# Nanobody variants against a Clostridioides difficile helicase domain

The surface this nanobody covers is mostly helical, with a short strand and neighboring loops, and mixes charged side chains with nonpolar patches. It belongs to a C-terminal helicase domain-containing protein from Clostridioides difficile. All complexes here are modeled, and all outcomes are predicted rather than measured.

Target sequence: MNPNINHSYLLGEIRDKFTFLRKALAATNPKKAIVFVNNEKNIEVLVSKLNYHNYKAIGIFGNMEKEDRKNAINKFKLGKAKILITTDLSARGLDIVDVSHVFNLDFPKSKNEYLHRCGRTARGNRSGNTISIITKKELDIIKDLQKEFNIVITPKTLQNGELIDIIK

Starting nanobody: QWQLVESGGGLVQAGGSLRLSCTASGFTFSSYLMGWYRQTAGNEREWVAFITTNGKTTYADSVKGRFTISRDNAKNTVYLQMNSLKPEDTAVYYCATTRPSYPSGLSWGQGTPVTVSS

Backbone model:
């Protein structure tokens, strides 16, 4: 695991995930971010909801028209879109790396997918951030990942527009 | 030019029904997510329903089971069938659209007012 990646999580309920994502994006103000979801059927709705709040988001998913996919990729590479929402499968076909933040709106289904998602940030000597929005079901998985990759995944909360560490 | 035009709003008794329409022009309708929002005075617009490019529908909890969104791509029109209307449904209803490759905000119609009397 690249040691320049800062790992953290936000604990909530499924119904709170969009609100937590929106507030985390506001708190971190990322230069470029990828938001991973497990089900591509949610991408259009999420993009629409974020853009209601003017977050300059785009989506990439499997059955997009070819011209729309090309436009989305170009706008993200050029920085005209700051937030890309996609799946692990759709991201594999993209030459998009060196984002400042990776968000796991849906926690990855495997350790290998966690590693591959993290590989999108912290290129060169730069630091990067991976922020996961989880429910209680993923707490044991978090413990397993920390042991497997010899990393700390820091619990955080949203307070006054900031991500802050949860202290014991 | 890009246009979204809502119609079908009006005054209706509680328990009644209305069907809203939104006709689009100036863009490739089938490539766009379509939706409905509503707004009461002094409040932010509230999401009501979306229909995706592939016809998948989603609804706000407050309208689930009473409202149905649909689209007719041949007519460039999205519909909102509103049944079992309540006074709380009183609002201006806005048609909205976006495209996944567009990092800008939503595009909106002018709105159509709906009043549900008790």
């Amino acid at each position: 695991m690249n040691p320049n990646i800062n790992h953290s999580y936000l604990l909530g309920e499924i119904r709170d995930k969009f609100t937590f994502l929106r507030k985390a994006l506001a708190a971190t103000n990322p230069k470029k971010a990828i938001v991973f979801v497990n089900n591509e059927k949610n991408i259009e709705v999420l993009v629409s909801k974020l853009n209601y709040h003017n977050y300059k988001a785009i989506g990439i998913f499997g059955n997009m028209e070819k011209e729309d996919r090309k436009n989305a990729i170009n706008k993200f590479k050029l920085g005209k879109a700051k937030i890309l929402i996609t799946t692990d499968l759709s991201a594999r076909g993209l030459d998009i790396v060196d984002v400042s933040h990776v968000f796991n709106l849906d926690f990855p289904k495997s350790k290998n997918e966690y590693l591959h998602r993290c590989g999108r940030t912290a290129r060169g000597n730069r630091s990067g951030n991976t922020i996961s929005i989880i429910t209680k079901k993923e707490l044991d998985i978090i413990k397993d990942l920390q042991k497997e990759f010899n990393i700390v995944i820091t619990p955080k909360t949203l307070q006054n527009g900031e991500l802050i560490d949860i202290i014991k | 030019q890009w246009q979204l035009v809502e119609s079908g709003g009006g005054l209706v008794q509680a328990g009644g029904s209305l069907r809203l329409s939104c006709t689009a022009s100036g863009f490739t309708f089938s490539s766009y997510l379509m939706g409905w929002y509503r707004q009461t005075a002094g409040n932010e617009r509230e999401w009501v329903a979306f229909i995706t490019t592939n016809g998948k529908t989603t609804y706000a909890d407050s309208v689930k089971g009473r409202f149905t969104i649909s689209r007719d791509n041949a007519k460039n029109t999205v519909y909102l069938q509103m049944n079992s209307l309540k006074p709380e449904d009183t609002a201006v209803y806005y048609c909205a659209t976006t495209r996944p490759s567009y990092p800008s905000g939503l595009s909106w119609g002018q709105g159509t007012p709906v009043t549900v009397s008790s």

Each variant is compared with the baseline, the best design so far. Mutations are always in the binder, whose variable loops are CDR1, CDR2 and CDR3.

## 1. Pro100 to Gln

What happens when Pro100 in CDR3 becomes Gln?

The variant ranks far worse. Pro100 rests against target Glu44 and Phe61 and forms a backbone hydrogen bond with target Gly59. With Gln, the binder cannot be placed reliably, suggesting that proline's rigid ring helps align that backbone.

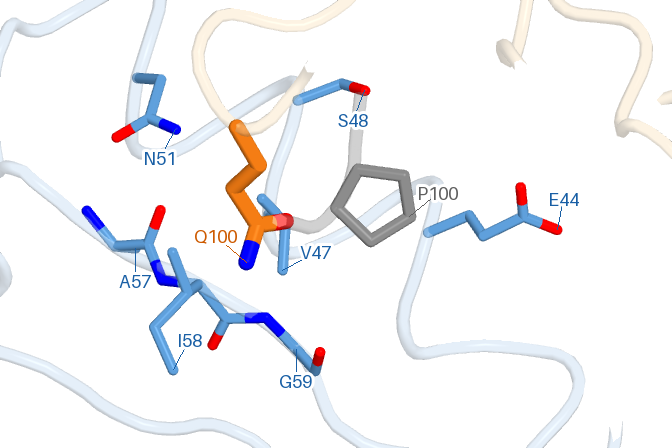
Pro100 to Gln on the baseline pose, with the old side chain gray, the new one orange and target residues, including Glu44 and Gly59, blue. Throughout, dashed lines are the polar contacts of just the one model drawn; some don't hold up in repeat predictions, and the text doesn't count them.

## 2. Asn54 to Asp, Thr98 to Asp

How do added acids in CDR2 and CDR3 fare?

The predicted effect is strongly negative. Asn54 only grazes target Asn63, while Thr98 sits against target Ser48. The variant's pose is uncertain; burying a charge at 98 may be costly, but neither mutation is isolated.

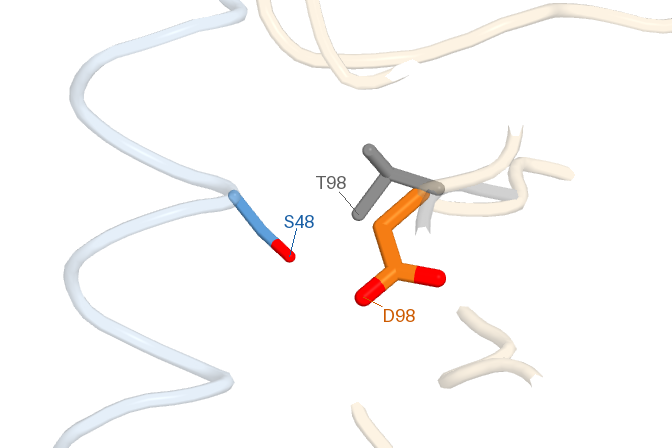
Thr98 to Asp on the baseline pose, beside target Ser48.

## 3. Pro103 to Val

Can one nonpolar residue replace another in CDR3?

This swap is predicted to weaken binding greatly. Pro103 nestles among target Lys56, Ile58, Lys75, Lys80 and Ala81, whereas Val yields no dependable pose. In this loop sequence, proline may be maintaining the shape.

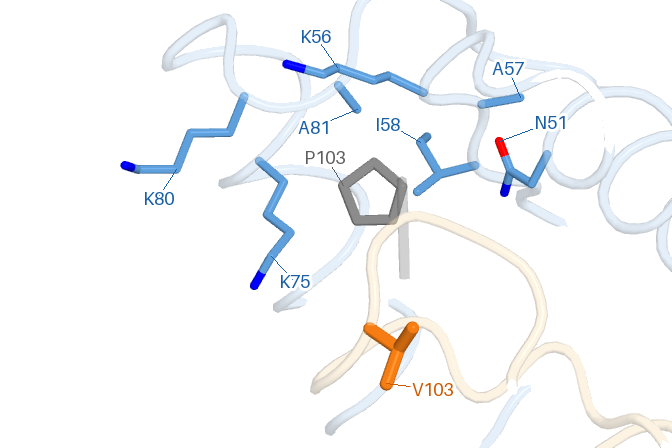
Pro103 to Val on the baseline pose, near target Lys56, Ile58 and Ala81.

## 4. Lys56 to Ser, Thr98 to Asp, Ser101 to Asp

What follows from making both loops more negative this way?

The combination is computed to be highly unfavorable. Binder Lys56 and Thr98 touch target Lys41 and Ser48, respectively, and Ser101 meets target Asp68, Asn71 and Ala72. No clear arrangement replaces these contacts, and repulsion from Asp68 is one possible cause.

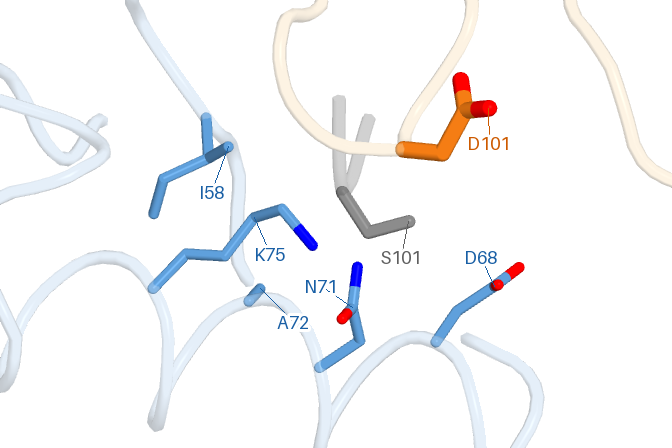
Ser101 to Asp on the baseline pose, near target Asp68, Asn71 and Ala72.

## 5. Asn54 to Gly

What does removing this CDR2 side chain do?

It is predicted to strengthen binding, and Gly54 joins the baseline. A glancing contact with target Asn63 gives way to an equally faint one with target Glu44. The contacts do not explain the gain, though glycine might ease a turn.

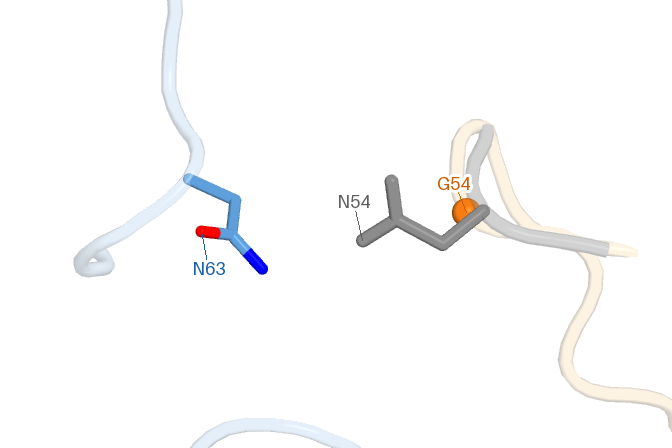
Asn54 to Gly beside target Asn63.

## 6. Lys56 to Ser, Ser104 to Asn

How does a shorter CDR2 residue combine with a longer CDR3 one?

The pair ranks better, and both mutations are carried forward. Binder Lys56 hydrogen bonds to target Asn42 and the Lys41 backbone, while Ser56 has no stable partner. Position 104 keeps its backbone hydrogen bond to target Asn51. Removing positive charge near Lys41 may help, but either mutation could be responsible.

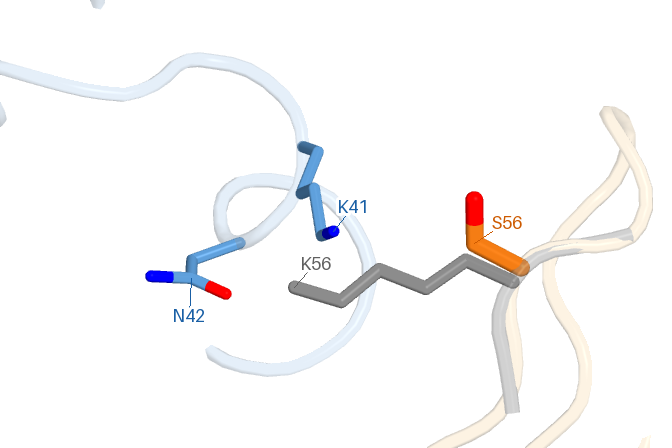
Binder Lys56 to Ser beside target Lys41 and Asn42.

## 7. Ser101 to Asp

What does Asp101 do on its own?

It is predicted to weaken binding sharply. Ser101 hydrogen bonds to target Asp68 and, through its backbone, Asn71; Asp101 merely brushes target Lys75. Binder Arg99 also loses its salt bridge to Asp68, and binder Leu33 and Pro100 lose packing with target Ser48 and Glu44. Repulsion or crowding plausibly displaces the loop.

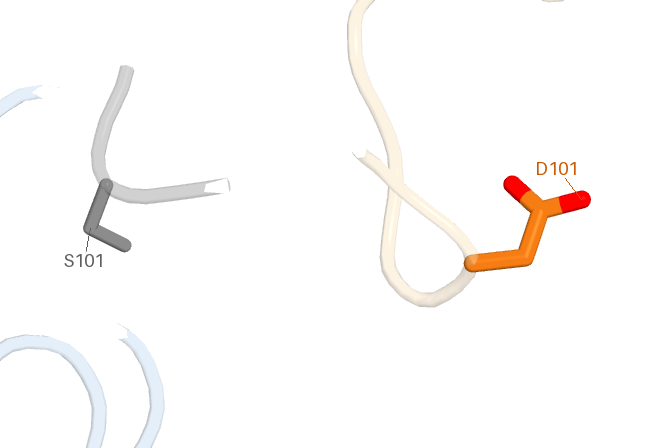
Ser101 to Asp, with the old binder laid onto the new pose and no target residue near enough to draw.

## 8. Ser101 to Val

What about an uncharged replacement?

Val ranks far worse, with no trustworthy pose. It lacks serine's hydroxyl for bonding to target Asp68 and adds a branch, so limited space may matter here as well as charge.

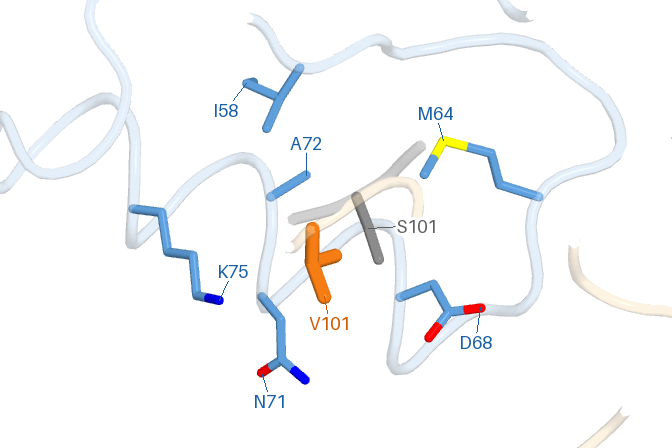
Ser101 to Val near target Asp68, Asn71 and Ala72.

## 9. Tyr102 to Thr

Can a smaller hydroxyl-bearing residue serve at this CDR3 position?

The predicted effect is large and negative. Tyr102 lies against target Asn71, while the Thr variant has no settled placement. Threonine probably cannot replace the ring's broad surface.

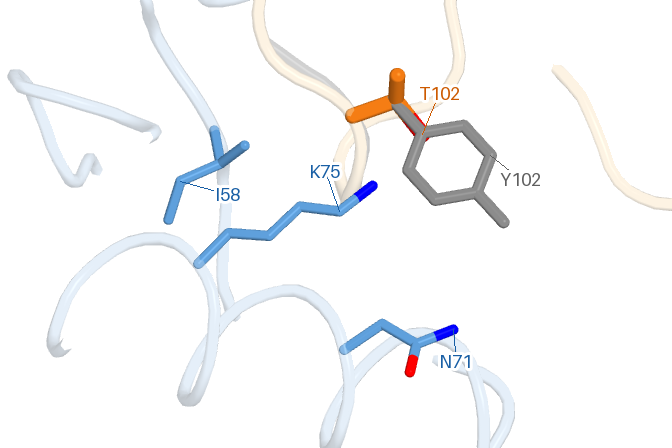
Tyr102 to Thr near target Ile58, Asn71 and Lys75.

## 10. Arg99 to Glu, Tyr102 to Leu

How does CDR3 respond to a charge reversal and an aliphatic replacement?

Together they are computed to be very unfavorable, and the pose is unresolved. Glu cannot reproduce Arg99's salt bridge with target Asp68, and Leu lacks the ring beside target Asn71. Either change could account for the drop.

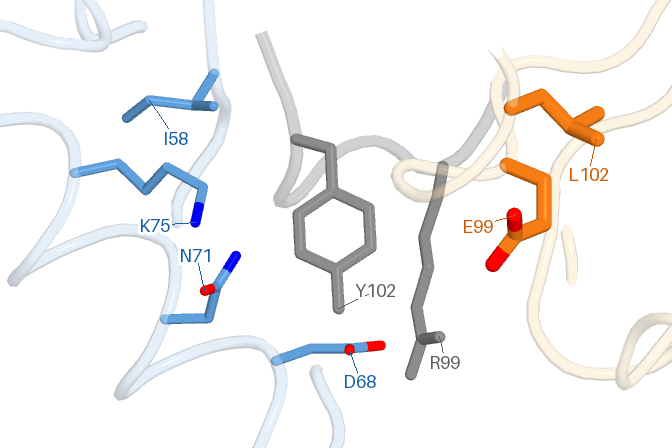
Arg99 to Glu and Tyr102 to Leu on the baseline pose, near target Asp68 and Asn71.

## 11. Thr53 to Asp, Arg99 to Asn, Pro103 to Asp

What comes of adding two acids and removing a base?

Predicted binding weakens greatly, with no reliable pose. Acids replace Thr53, which hydrogen bonds to target Glu44, and Pro103, which contacts nonpolar target Ile58 and Ala81. Asn99 cannot form the salt bridge to target Asp68. All three mismatches may contribute.

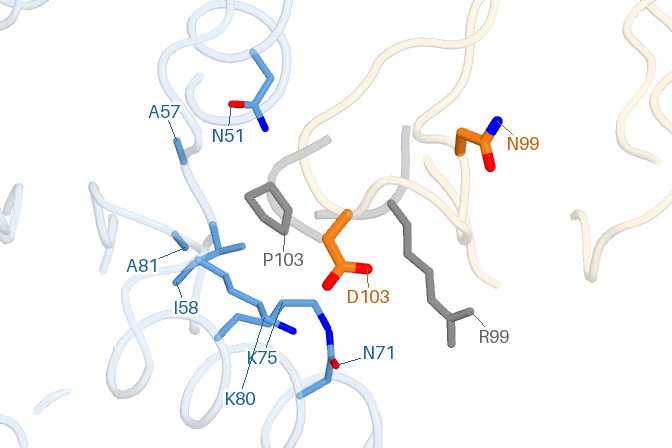
Pro103 to Asp and Arg99 to Asn on the baseline pose, near target Ile58, Asn71 and Ala81.

## 12. Pro103 to Val

How does Val103 fare with Gly54, Ser56 and Asn104 present?

It again ranks far worse. Proline's contacts around target Ile58 and Ala81 give way to an uncertain pose, so those three mutations do not accommodate the swap.

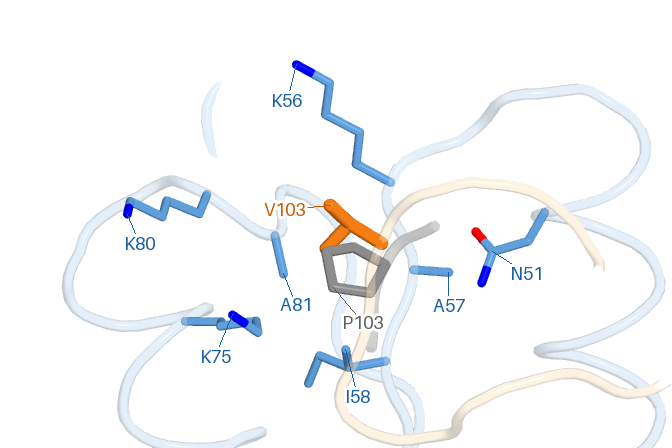
Pro103 to Val near target Lys56, Ile58 and Ala81.

## 13. Thr98 to Arg, Ser101 to Val, Pro103 to Gly

What if bulk is redistributed along CDR3?

The computed result is highly unfavorable, without a convincing complex. Arg may crowd target Ser48, where Thr98 fits, and Gly removes the ring that meets target Ile58. Val101 already ranks far worse alone, leaving the others' roles unclear.

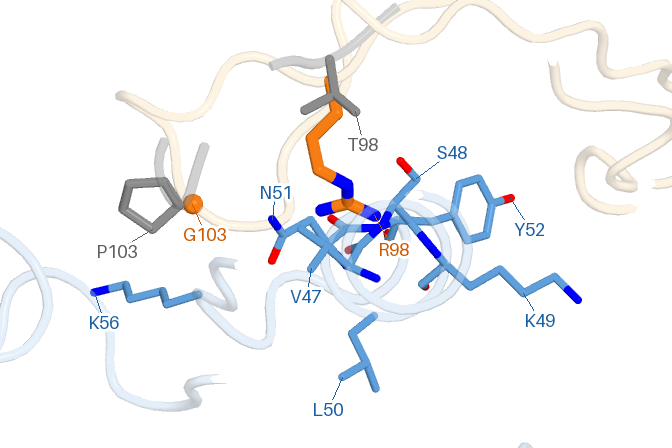
Thr98 to Arg and Pro103 to Gly on the baseline pose, near target Ser48, Tyr52 and Lys56.

## 14. Ser101 to Tyr, Tyr102 to Asp

Can the aromatic ring move back one position, with an acid in its place?

The predicted effect is strongly negative, and the binder's placement is doubtful. Tyr may be too large for serine's spot against target Asp68, while Asp102 offers little surface for target Asn71.

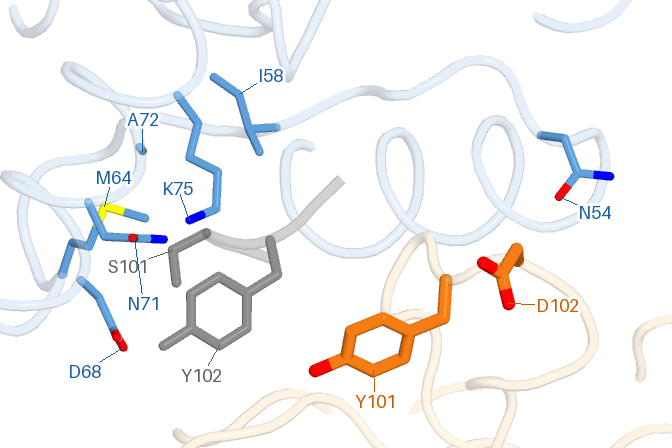
Ser101 to Tyr and Tyr102 to Asp on the baseline pose, near target Asp68, Asn71 and Ala72.

## 15. Tyr102 to Ser

How does serine compare with tyrosine here?

It ranks far worse. Tyrosine's contact with target Asn71 has no well-defined replacement. As with Thr, a hydroxyl without the ring appears insufficient.

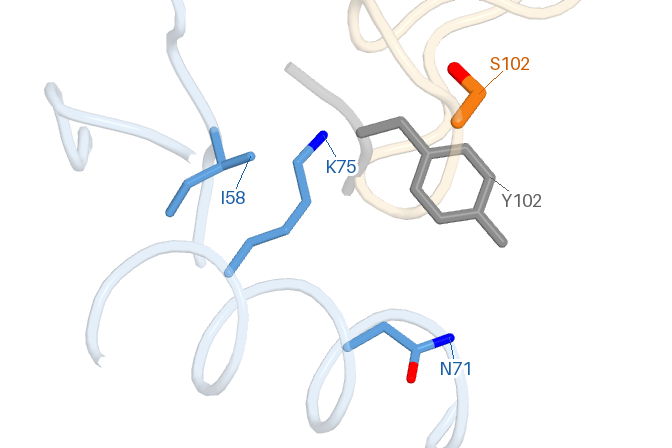
Tyr102 to Ser near target Ile58, Asn71 and Lys75.

## 16. Thr53 to Lys, Pro100 to Val, Pro103 to Thr

What happens when CDR2 gains a base and both CDR3 prolines become branched residues?

Binding is predicted to weaken greatly. Lys could in principle pair with Thr53's partner, target Glu44, but no credible pose emerges. Replacing the prolines beside target Gly59 and Ile58 may distort the loop, though the effects cannot be separated.

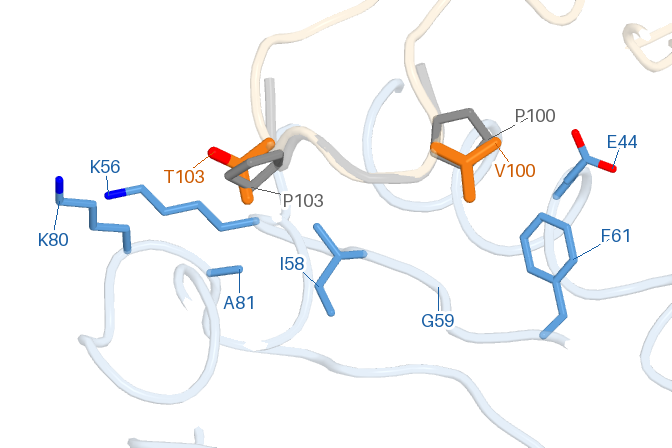
Pro100 to Val and Pro103 to Thr near target Glu44, Ile58 and Gly59.

## 17. Pro100 to Glu

Does position 100 accept an acid?

Glu is computed to be very unfavorable, leaving the pose undetermined. Pro100 touches target Glu44 and bonds to the target Gly59 backbone. Repulsion may contribute, but the similar result with neutral Gln points to loss of the ring.

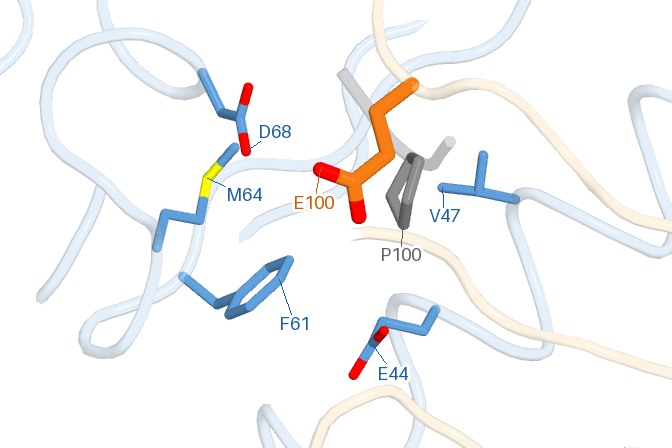
Pro100 to Glu near target Glu44, Phe61 and Met64.

## 18. Thr53 to Ser, Ser101 to Gly, Pro103 to Val

What results when two smaller residues accompany Val103?

The variant ranks better and becomes the baseline. Ser53 keeps the hydrogen bonds to target Glu44, with less packing. Gly101 gives up target Asp68, retains the bond to Asn71 and gains a backbone-to-backbone bond with Ala72. Val103 covers less than proline, touching target Lys56 and Ala81.

In CDR1, Ser31 gains packing against target Glu65, and Tyr32 now touches and hydrogen bonds to target Asp68. Binder Leu33 loses contact with target Ser48, as do binder Thr52 and Pro100 with target Glu44. Glycine may let the loop adjust around valine, but no variant isolates its role.

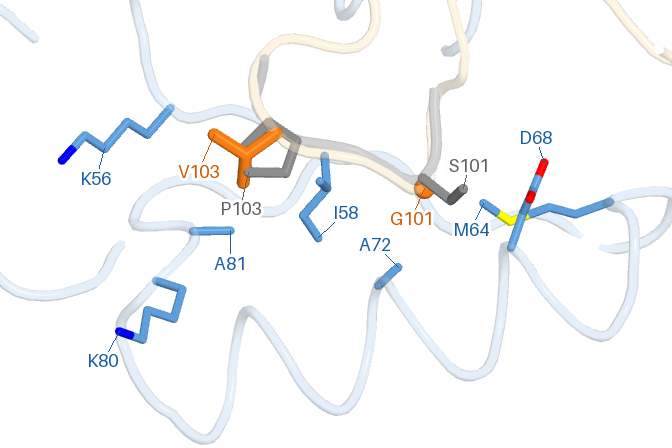
Ser101 to Gly and Pro103 to Val near target Lys56, Asp68, Ala72 and Ala81.

## The resulting design and the target's preferences

Variant 18 is the overall best, carrying Ser53, Gly54, Ser56, Gly101, Val103 and Asn104. It ranks far better than the start, and its interface is predicted with moderate confidence.

Final nanobody: QWQLVESGGGLVQAGGSLRLSCTASGFTFSSYLMGWYRQTAGNEREWVAFITSGGSTTYADSVKGRFTISRDNAKNTVYLQMNSLKPEDTAVYYCATTRPGYVNGLSWGQGTPVTVSS

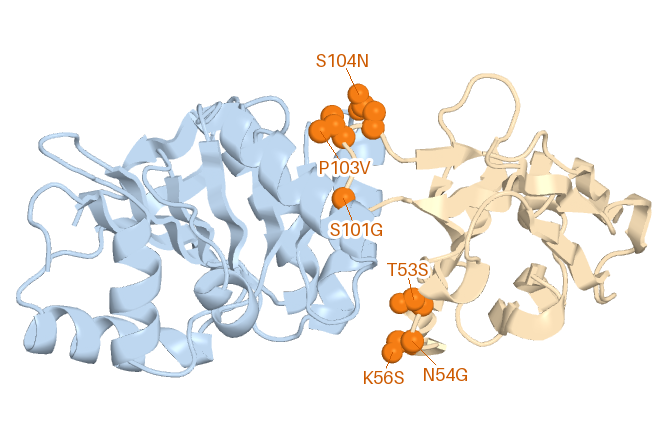
The final complex, with the target pale blue, the binder pale orange and side chains that differ from the start as orange spheres.

The predictions favor a CDR3 whose backbone bonds to target Gly59, Asn71 and Ala72, with proline at 100, a very small residue at 101 and tyrosine at 102. Position 103 suits a compact nonpolar side chain, although Val is favored only alongside Ser53 and Gly101. Small hydroxyl residues at 53 and 98 match target Glu44 and Ser48, and glycine is preferred at 54.

Positions that are never varied also carry the modeled interface. Binder Ser31 and Tyr32 hydrogen bond to target Glu65 and Asp68. Binder Leu33, Trp47 and Phe50 cover the target helix around Val45 and Lys49, while binder Tyr37, Arg45, Leu106 and Trp108 surround target Tyr52.

The predictions disfavor acids facing target Glu44 or Asp68, bulk at 101 and loss of the rings at 100 or 102. Charged residues at 98 also look best avoided, although they appear only in combinations.